Student: A tryptophan sits on a strand of this site, with arginines close by. The target is a SpoVG family protein from Acidobacteriota, and its partner is an 88-residue minibinder.

Target sequence: MQTTTQGDTLIVKISPNDAGNPPGKLADAELHFAEGPLSGLKMIGFAIWERRGGGGRNVTFPARQYSVNGERRSFALLRPIVDTNAQERVRDLILQAYAVHEAAL

Starting binder: SPALEAEVKKVLATNKSADEMFEQIKYLVAMYAGTKEEVKQAYRTVFRVIRKSKNPKAKAVKNMNVDEYRAQGATEAEIQDALNADDQ

Backbone model:
Amino acid sequence: MQTTTQGDTLIVKISPNDAGNPPGKLADAELHFAEGPLSGLKMIGFAIWERRGGGGRNVTFPARQYSVNGERRSFALLRPIVDTNAQERVRDLILQAYAVHEAAL
Amino acid sequence: SPALEAEVKKVLATNKSADEMFEQIKYLVAMYAGTKEEVKQAYRTVFRVIRKSKNPKAKAVKNMNVDEYRAQGATEAEIQDALNADDQ
Repeated sequence: MQTTTQGDTLIVKISPNDAGNPPGKLADAELHFAEGPLSGLKMIGFAIWERRGGGGRNVTFPARQYSVNGERRSFALLRPIVDTNAQERVRDLILQAYAVHEAAL
Repeated sequence: SPALEAEVKKVLATNKSADEMFEQIKYLVAMYAGTKEEVKQAYRTVFRVIRKSKNPKAKAVKNMNVDEYRAQGATEAEIQDALNADDQ
């Protein structure tokens, strides 16, 4: 059973980094969409990292790099529209799912 | 954090692509900073190191890190603070 920290609309899939490459990466994560117009789709490219010096874990979000007018830029694929804390809620969801996954091992 | 500073300097000393250097710095920030305040301090360190770097790709790495910091919810004021920080 995949872990979830929010109702029926979003499921977090954890894929542990068993190979240990790169060092510090604990897992890859995906967001699977259970309901609405995104039902049956997933977003890939999240990673979970062990913080150095202790103090927990963190998440990197997927992004793509482009050249725009000769300048290299990076565009997050999942971005806040208005609420600058929106990514924080997704980060917390992913970290909670990892904690549940880890406890079930 | 002196450890973060040292690792960012090592990344910028490589001959890797700007994208790869950016990606490695993004991972380093995630490994050193979990709270919003820690992320702010991490980006102040990152931009200080980038500003002092002689790497010809430093401008591209800077721009992508600004984009990433903004994507993590930083305000424009916080971004400008980080870009101009000279803390020791």

How are the variants compared?

Tutor: Each trial changes the best binder so far, called the reference. The structures and the direction of every shift in binding are computed, with no measurement to confirm them.

Student: Binder M31, on helix 2, lies against target W49 and R52, sharing a backbone hydrogen bond with the latter. Binder G73, in a loop, grazes target T84. Could M31F/G73Y boost binding?

Tutor: No, predicted binding falls sharply, and no reliable pose emerges. A rigid ring may not fit where flexible methionine does, but either change could be responsible.

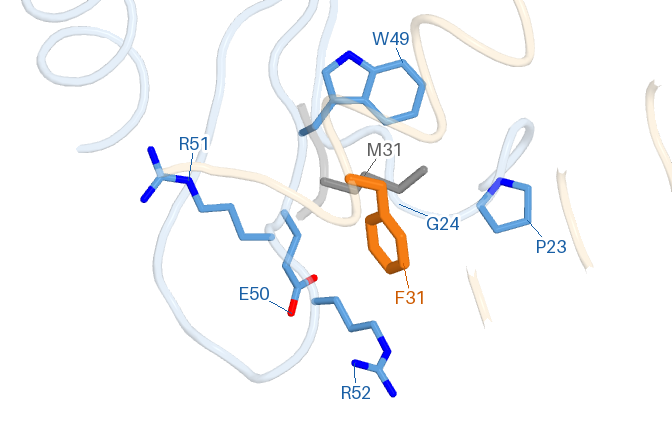
M31F near target W49 and R52, with the old side chain gray, the new one orange and target residues blue. These views use one predicted model apiece and draw its polar contacts as dashes; some don't hold up in repeat predictions, and the text doesn't count them.

Student: Binder L28, on helix 2, only brushes target R52. How does L28Q look?

Tutor: Unremarkable, with predicted binding about level, so the reference stays. Glutamine makes no lasting target contact, which suggests a peripheral position.

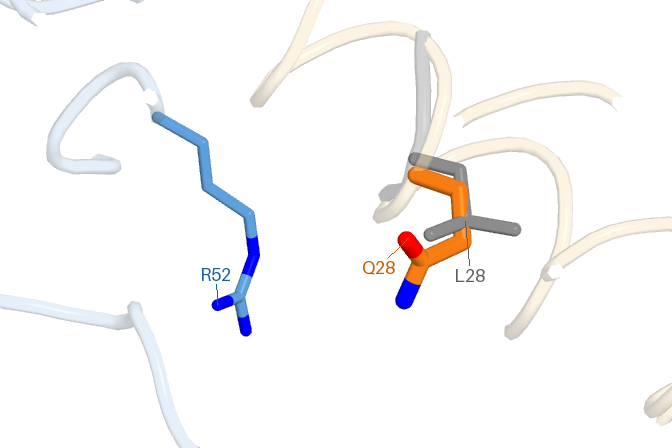
L28Q beside target R52.

Student: The backbone of binder loop residue A33 hydrogen-bonds to target N58. Does A33Y gain or lose affinity?

Tutor: It loses predicted affinity. The bond survives and binder M31 gains contact with target G24, so the contacts don't explain the loss.

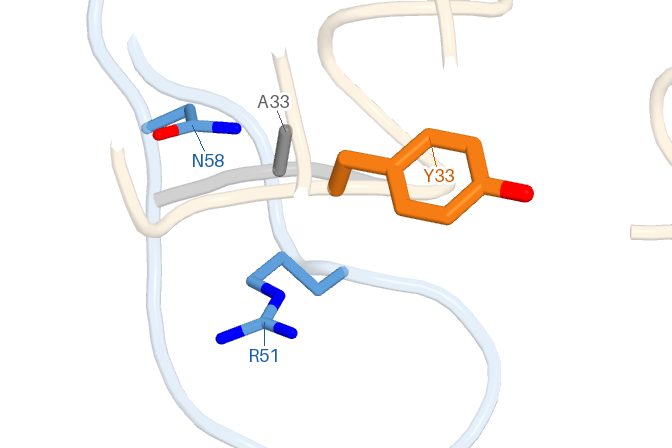
A33Y with target R51 and N58.

Student: Binder A30, on helix 2, nestles against target W49 and N58, its backbone bonding to N58. Could A30V strengthen binding?

Tutor: No, it is expected to weaken it. Valine keeps those contacts and reaches target T60, but its branched side chain may crowd the spot or suit the helix less well.

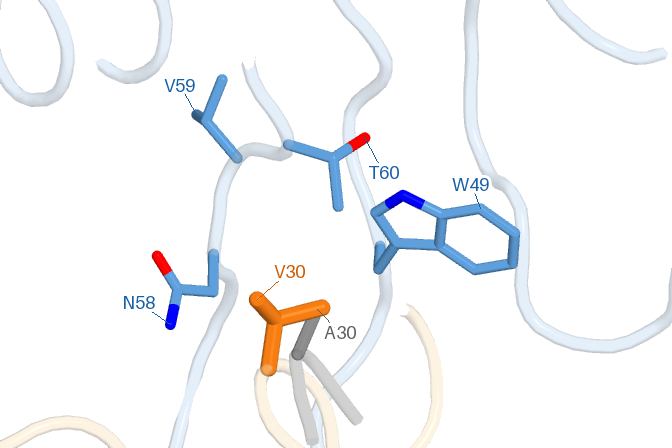
A30V among target W49, N58 and T60.

Student: Binder K36, on helix 3, just skims target N85. How does K36Y look?

Tutor: Very poor: modelled binding deteriorates greatly, with no dependable pose. So faint a contact doesn't explain so large a loss.

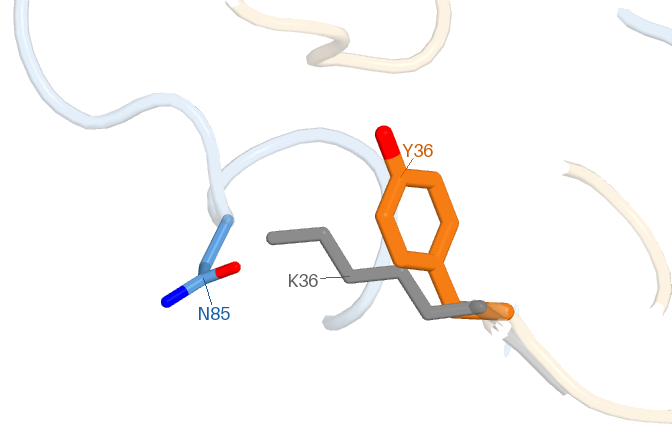
K36Y laid onto the reference pose, near target N85.

Student: Binder D67, on helix 4, rests against target R73 and S74, forming a salt bridge with the arginine and a hydrogen bond to the serine backbone. Does D67N gain or lose affinity?

Tutor: It loses heavily in the prediction, and its placement becomes uncertain. Asparagine is similar in size but neutral, so the negative charge probably matters.

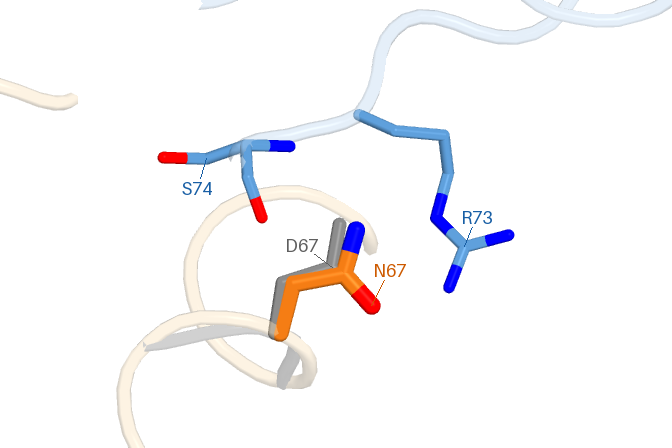
D67N laid onto the reference pose, beside target R73 and S74.

Student: Binder E7, on helix 1, forms a salt bridge with target R52. Binder K26, on helix 2, lies along target T60 and hydrogen-bonds to the backbone of target F61. Could E7F/K26E boost binding?

Tutor: No, predicted binding drops steeply, without a settled pose. Phenylalanine cannot form a salt bridge, and glutamate cannot donate lysine's hydrogen bond, but this trial doesn't separate their effects.

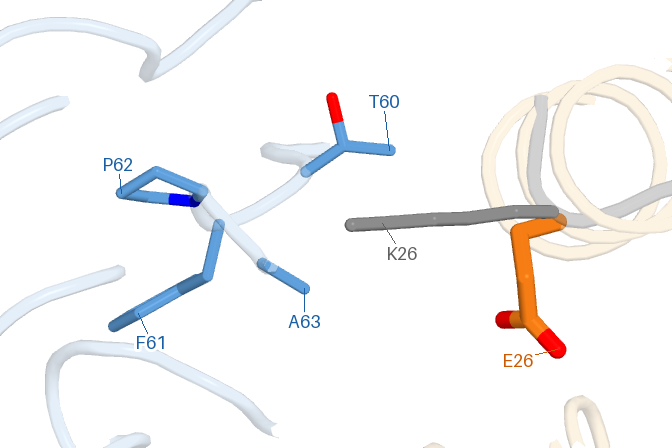
K26E laid onto the reference pose, near target T60 and F61.

Student: Binder K59, on helix 4, pairs with target E71, as binder E7 does with target R52. How does E7D/K59R look?

Tutor: Promising: predicted binding improves, and this becomes the reference. Both salt bridges persist, binder Y32 gains a hydrogen bond to target R52, and binder A60 meets target R72. Keeping the charges while altering their reach may seat the binder better, though neither change can be credited alone.

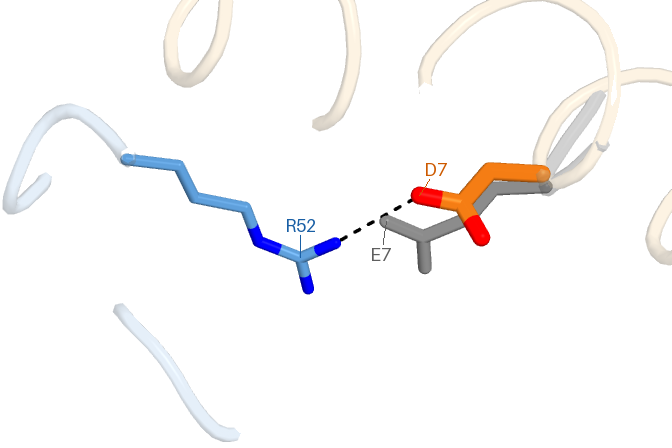
E7D beside target R52.

Student: Returning to binder M31, against target W49 and R52, does M31K gain or lose affinity?

Tutor: It loses a great deal of predicted affinity, and no convincing pose remains. Lysine probably fits badly because it brings positive charge beside an arginine and offers the tryptophan a less hydrophobic partner.

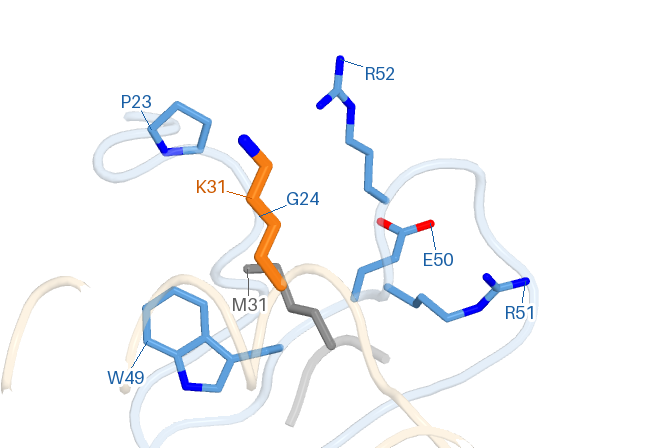
M31K near target W49, R51 and R52.

Student: Binder M64, on helix 4, fits against target Q65, R72, R73 and S74. Could M64Y tighten binding?

Tutor: No, computed binding is far weaker. Tyrosine keeps those neighbours and adds a hydrogen bond to target R72, but binder D19 loses contact with target Q65. The ring may disturb nearby packing by more than the bond repays.

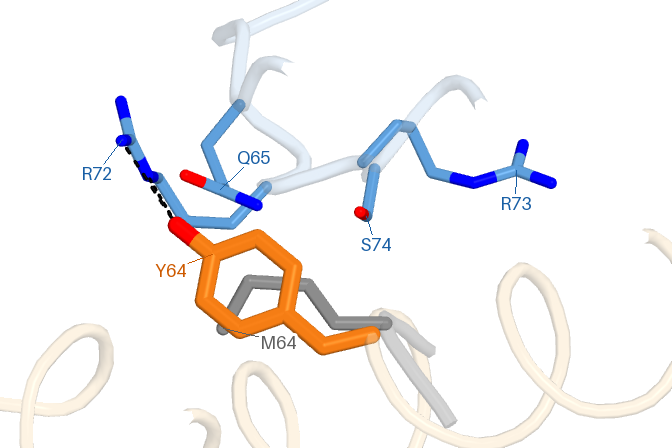
M64Y among target Q65, R72, R73 and S74.

Student: Binder E38, on helix 3, makes a salt bridge with target R51. How does E38D look?

Tutor: Favorable: modelled binding improves, and E38D joins E7D/K59R in the reference. The bridge remains, with no new contact to explain the gain. Perhaps the shorter side chain gives up less freedom on pairing.

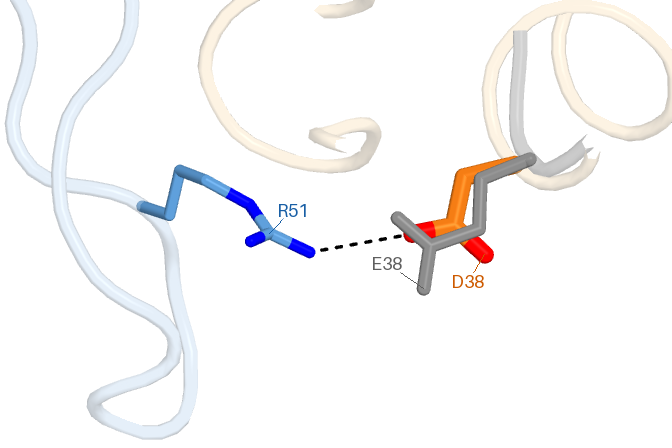
E38D beside target R51.

Student: Binder K26 touches target T60 and bonds to the backbone of target F61. Does K26I gain or lose affinity?

Tutor: It is predicted to lose badly, with no trustworthy pose. Isoleucine lacks lysine's reach and its hydrogen-bonding amine. Glutamate lacks that amine too, so the bond is plausibly important.

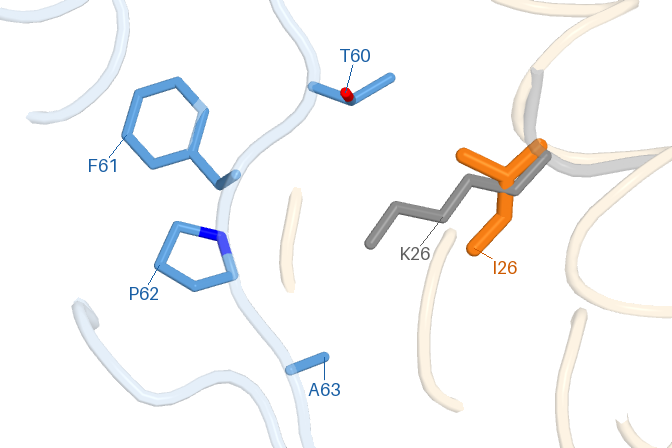
K26I near target T60 and F61.

Student: Could A30T boost binding, where the binder's alanine meets target W49 and N58?

Tutor: No, expected binding falls sharply, and the binder cannot be placed reliably. Threonine branches like valine, and its hydroxyl may add a penalty in a snug space.

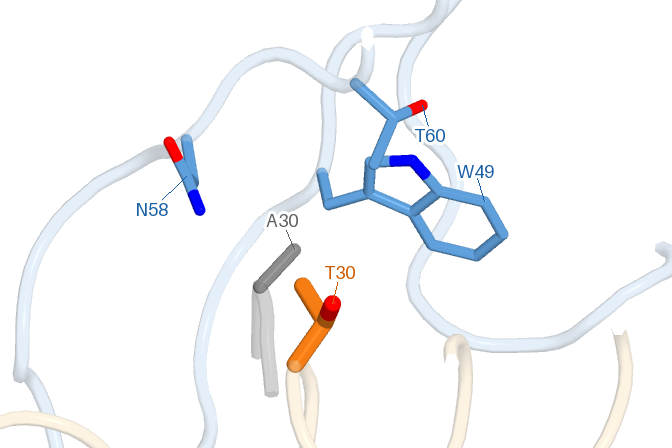
A30T among target W49, N58 and T60.

Student: With binder M31 against target W49 and R52, and binder G73 grazing target T84, how does M31W/G73H look?

Tutor: Very poor: predicted binding is much weaker and the pose unresolved. The two effects can't be separated, although every M31 replacement so far is consistent with a need for a flexible, nonpolar side chain.

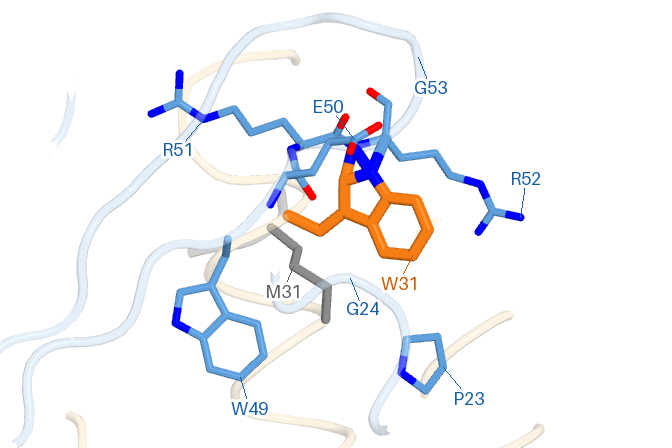
M31W near target G24, W49 and R52.

Student: Binder Y27, on helix 2, leans on target W49. Does Y27G gain or lose affinity?

Tutor: It gains predicted affinity and is carried into the reference. Glycine hardly reaches W49, while binder M31 now meets target G24. Removing the ring may let the helix settle better. The G24 contact also appears with A33Y, however, so it is no guarantee of improvement.

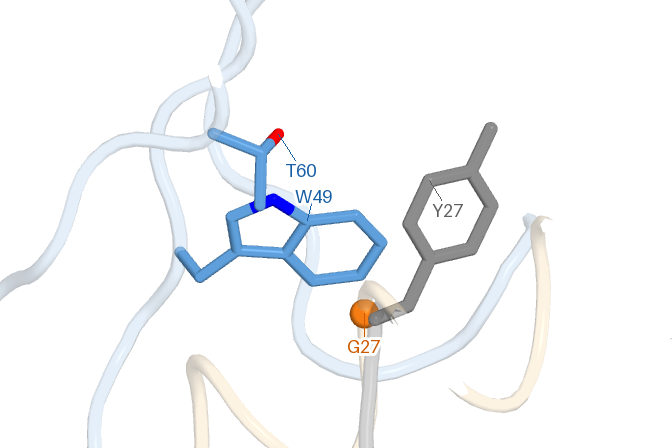
Y27G with target W49 and T60.

Student: Binder A30 still sits against target W49 and N58. Could A30W improve binding?

Tutor: No, modelled binding is far worse. Tryptophan keeps the N58 contacts and reaches target T60 and R91, but leaves W49, and binder D38 loses its bridge to target R51. Its bulk probably shifts the binder.

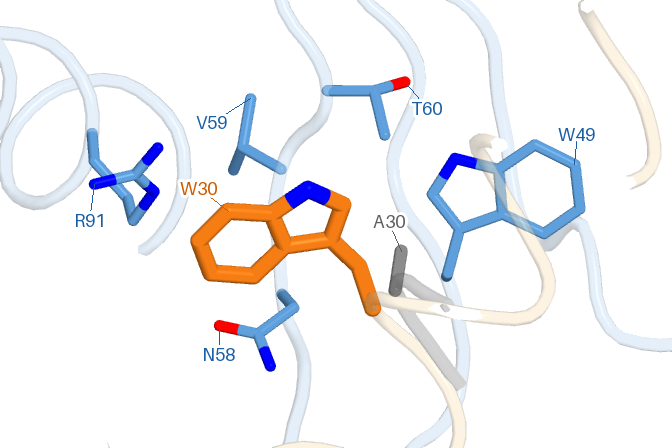
A30W among target W49, N58, T60 and R91.

Student: Binder D19, on helix 2, touches target Q65 and forms a salt bridge with target R72. How does D19V look?

Tutor: Poor; predicted binding deteriorates. Valine still touches Q65 but cannot pair with the arginine, which likely accounts for the loss.

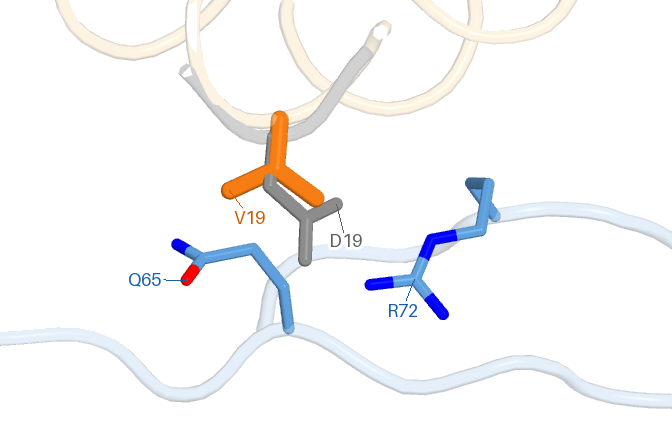
D19V beside target Q65 and R72.

Student: Which design ranks highest overall?

Tutor: The one carrying E7D/Y27G/E38D/K59R. It has a confidently modelled interface and is predicted to bind far better than the start.

Final binder: SPALEADVKKVLATNKSADEMFEQIKGLVAMYAGTKEDVKQAYRTVFRVIRKSKNPKARAVKNMNVDEYRAQGATEAEIQDALNADDQ

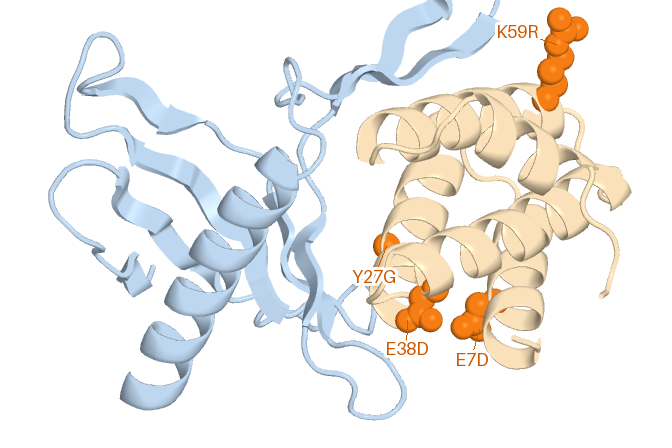
The whole final complex, with the target pale blue, the binder pale orange and side chains that differ from the start as orange spheres.

Student: What does this target want from a binder?

Tutor: The predictions favor an interface carried mainly by helices 2 and 4. Around target W49, they prefer a small alanine at binder position 30, flexible methionine at 31, and glycine over tyrosine at 27. Binder K26 supplies a long hydrogen-bond donor for the backbone of target F61. Binder M64 and the unvaried F22 cover target Q65 and S74.

They also favor matched charges: binder aspartates at 19, 38 and 67 facing target R72, R51 and R73, respectively, and binder R59 facing target E71. Binder D7 comes along with R59, though its salt bridge is not among the final contacts.

They disfavor neutralizing binder D19 or D67, losing the amine at 26, branching or bulk at 30, and lysine or probably rings at 31. Tyrosine at 33, 36 or 64 also lowers predicted binding, even where it brings an extra contact.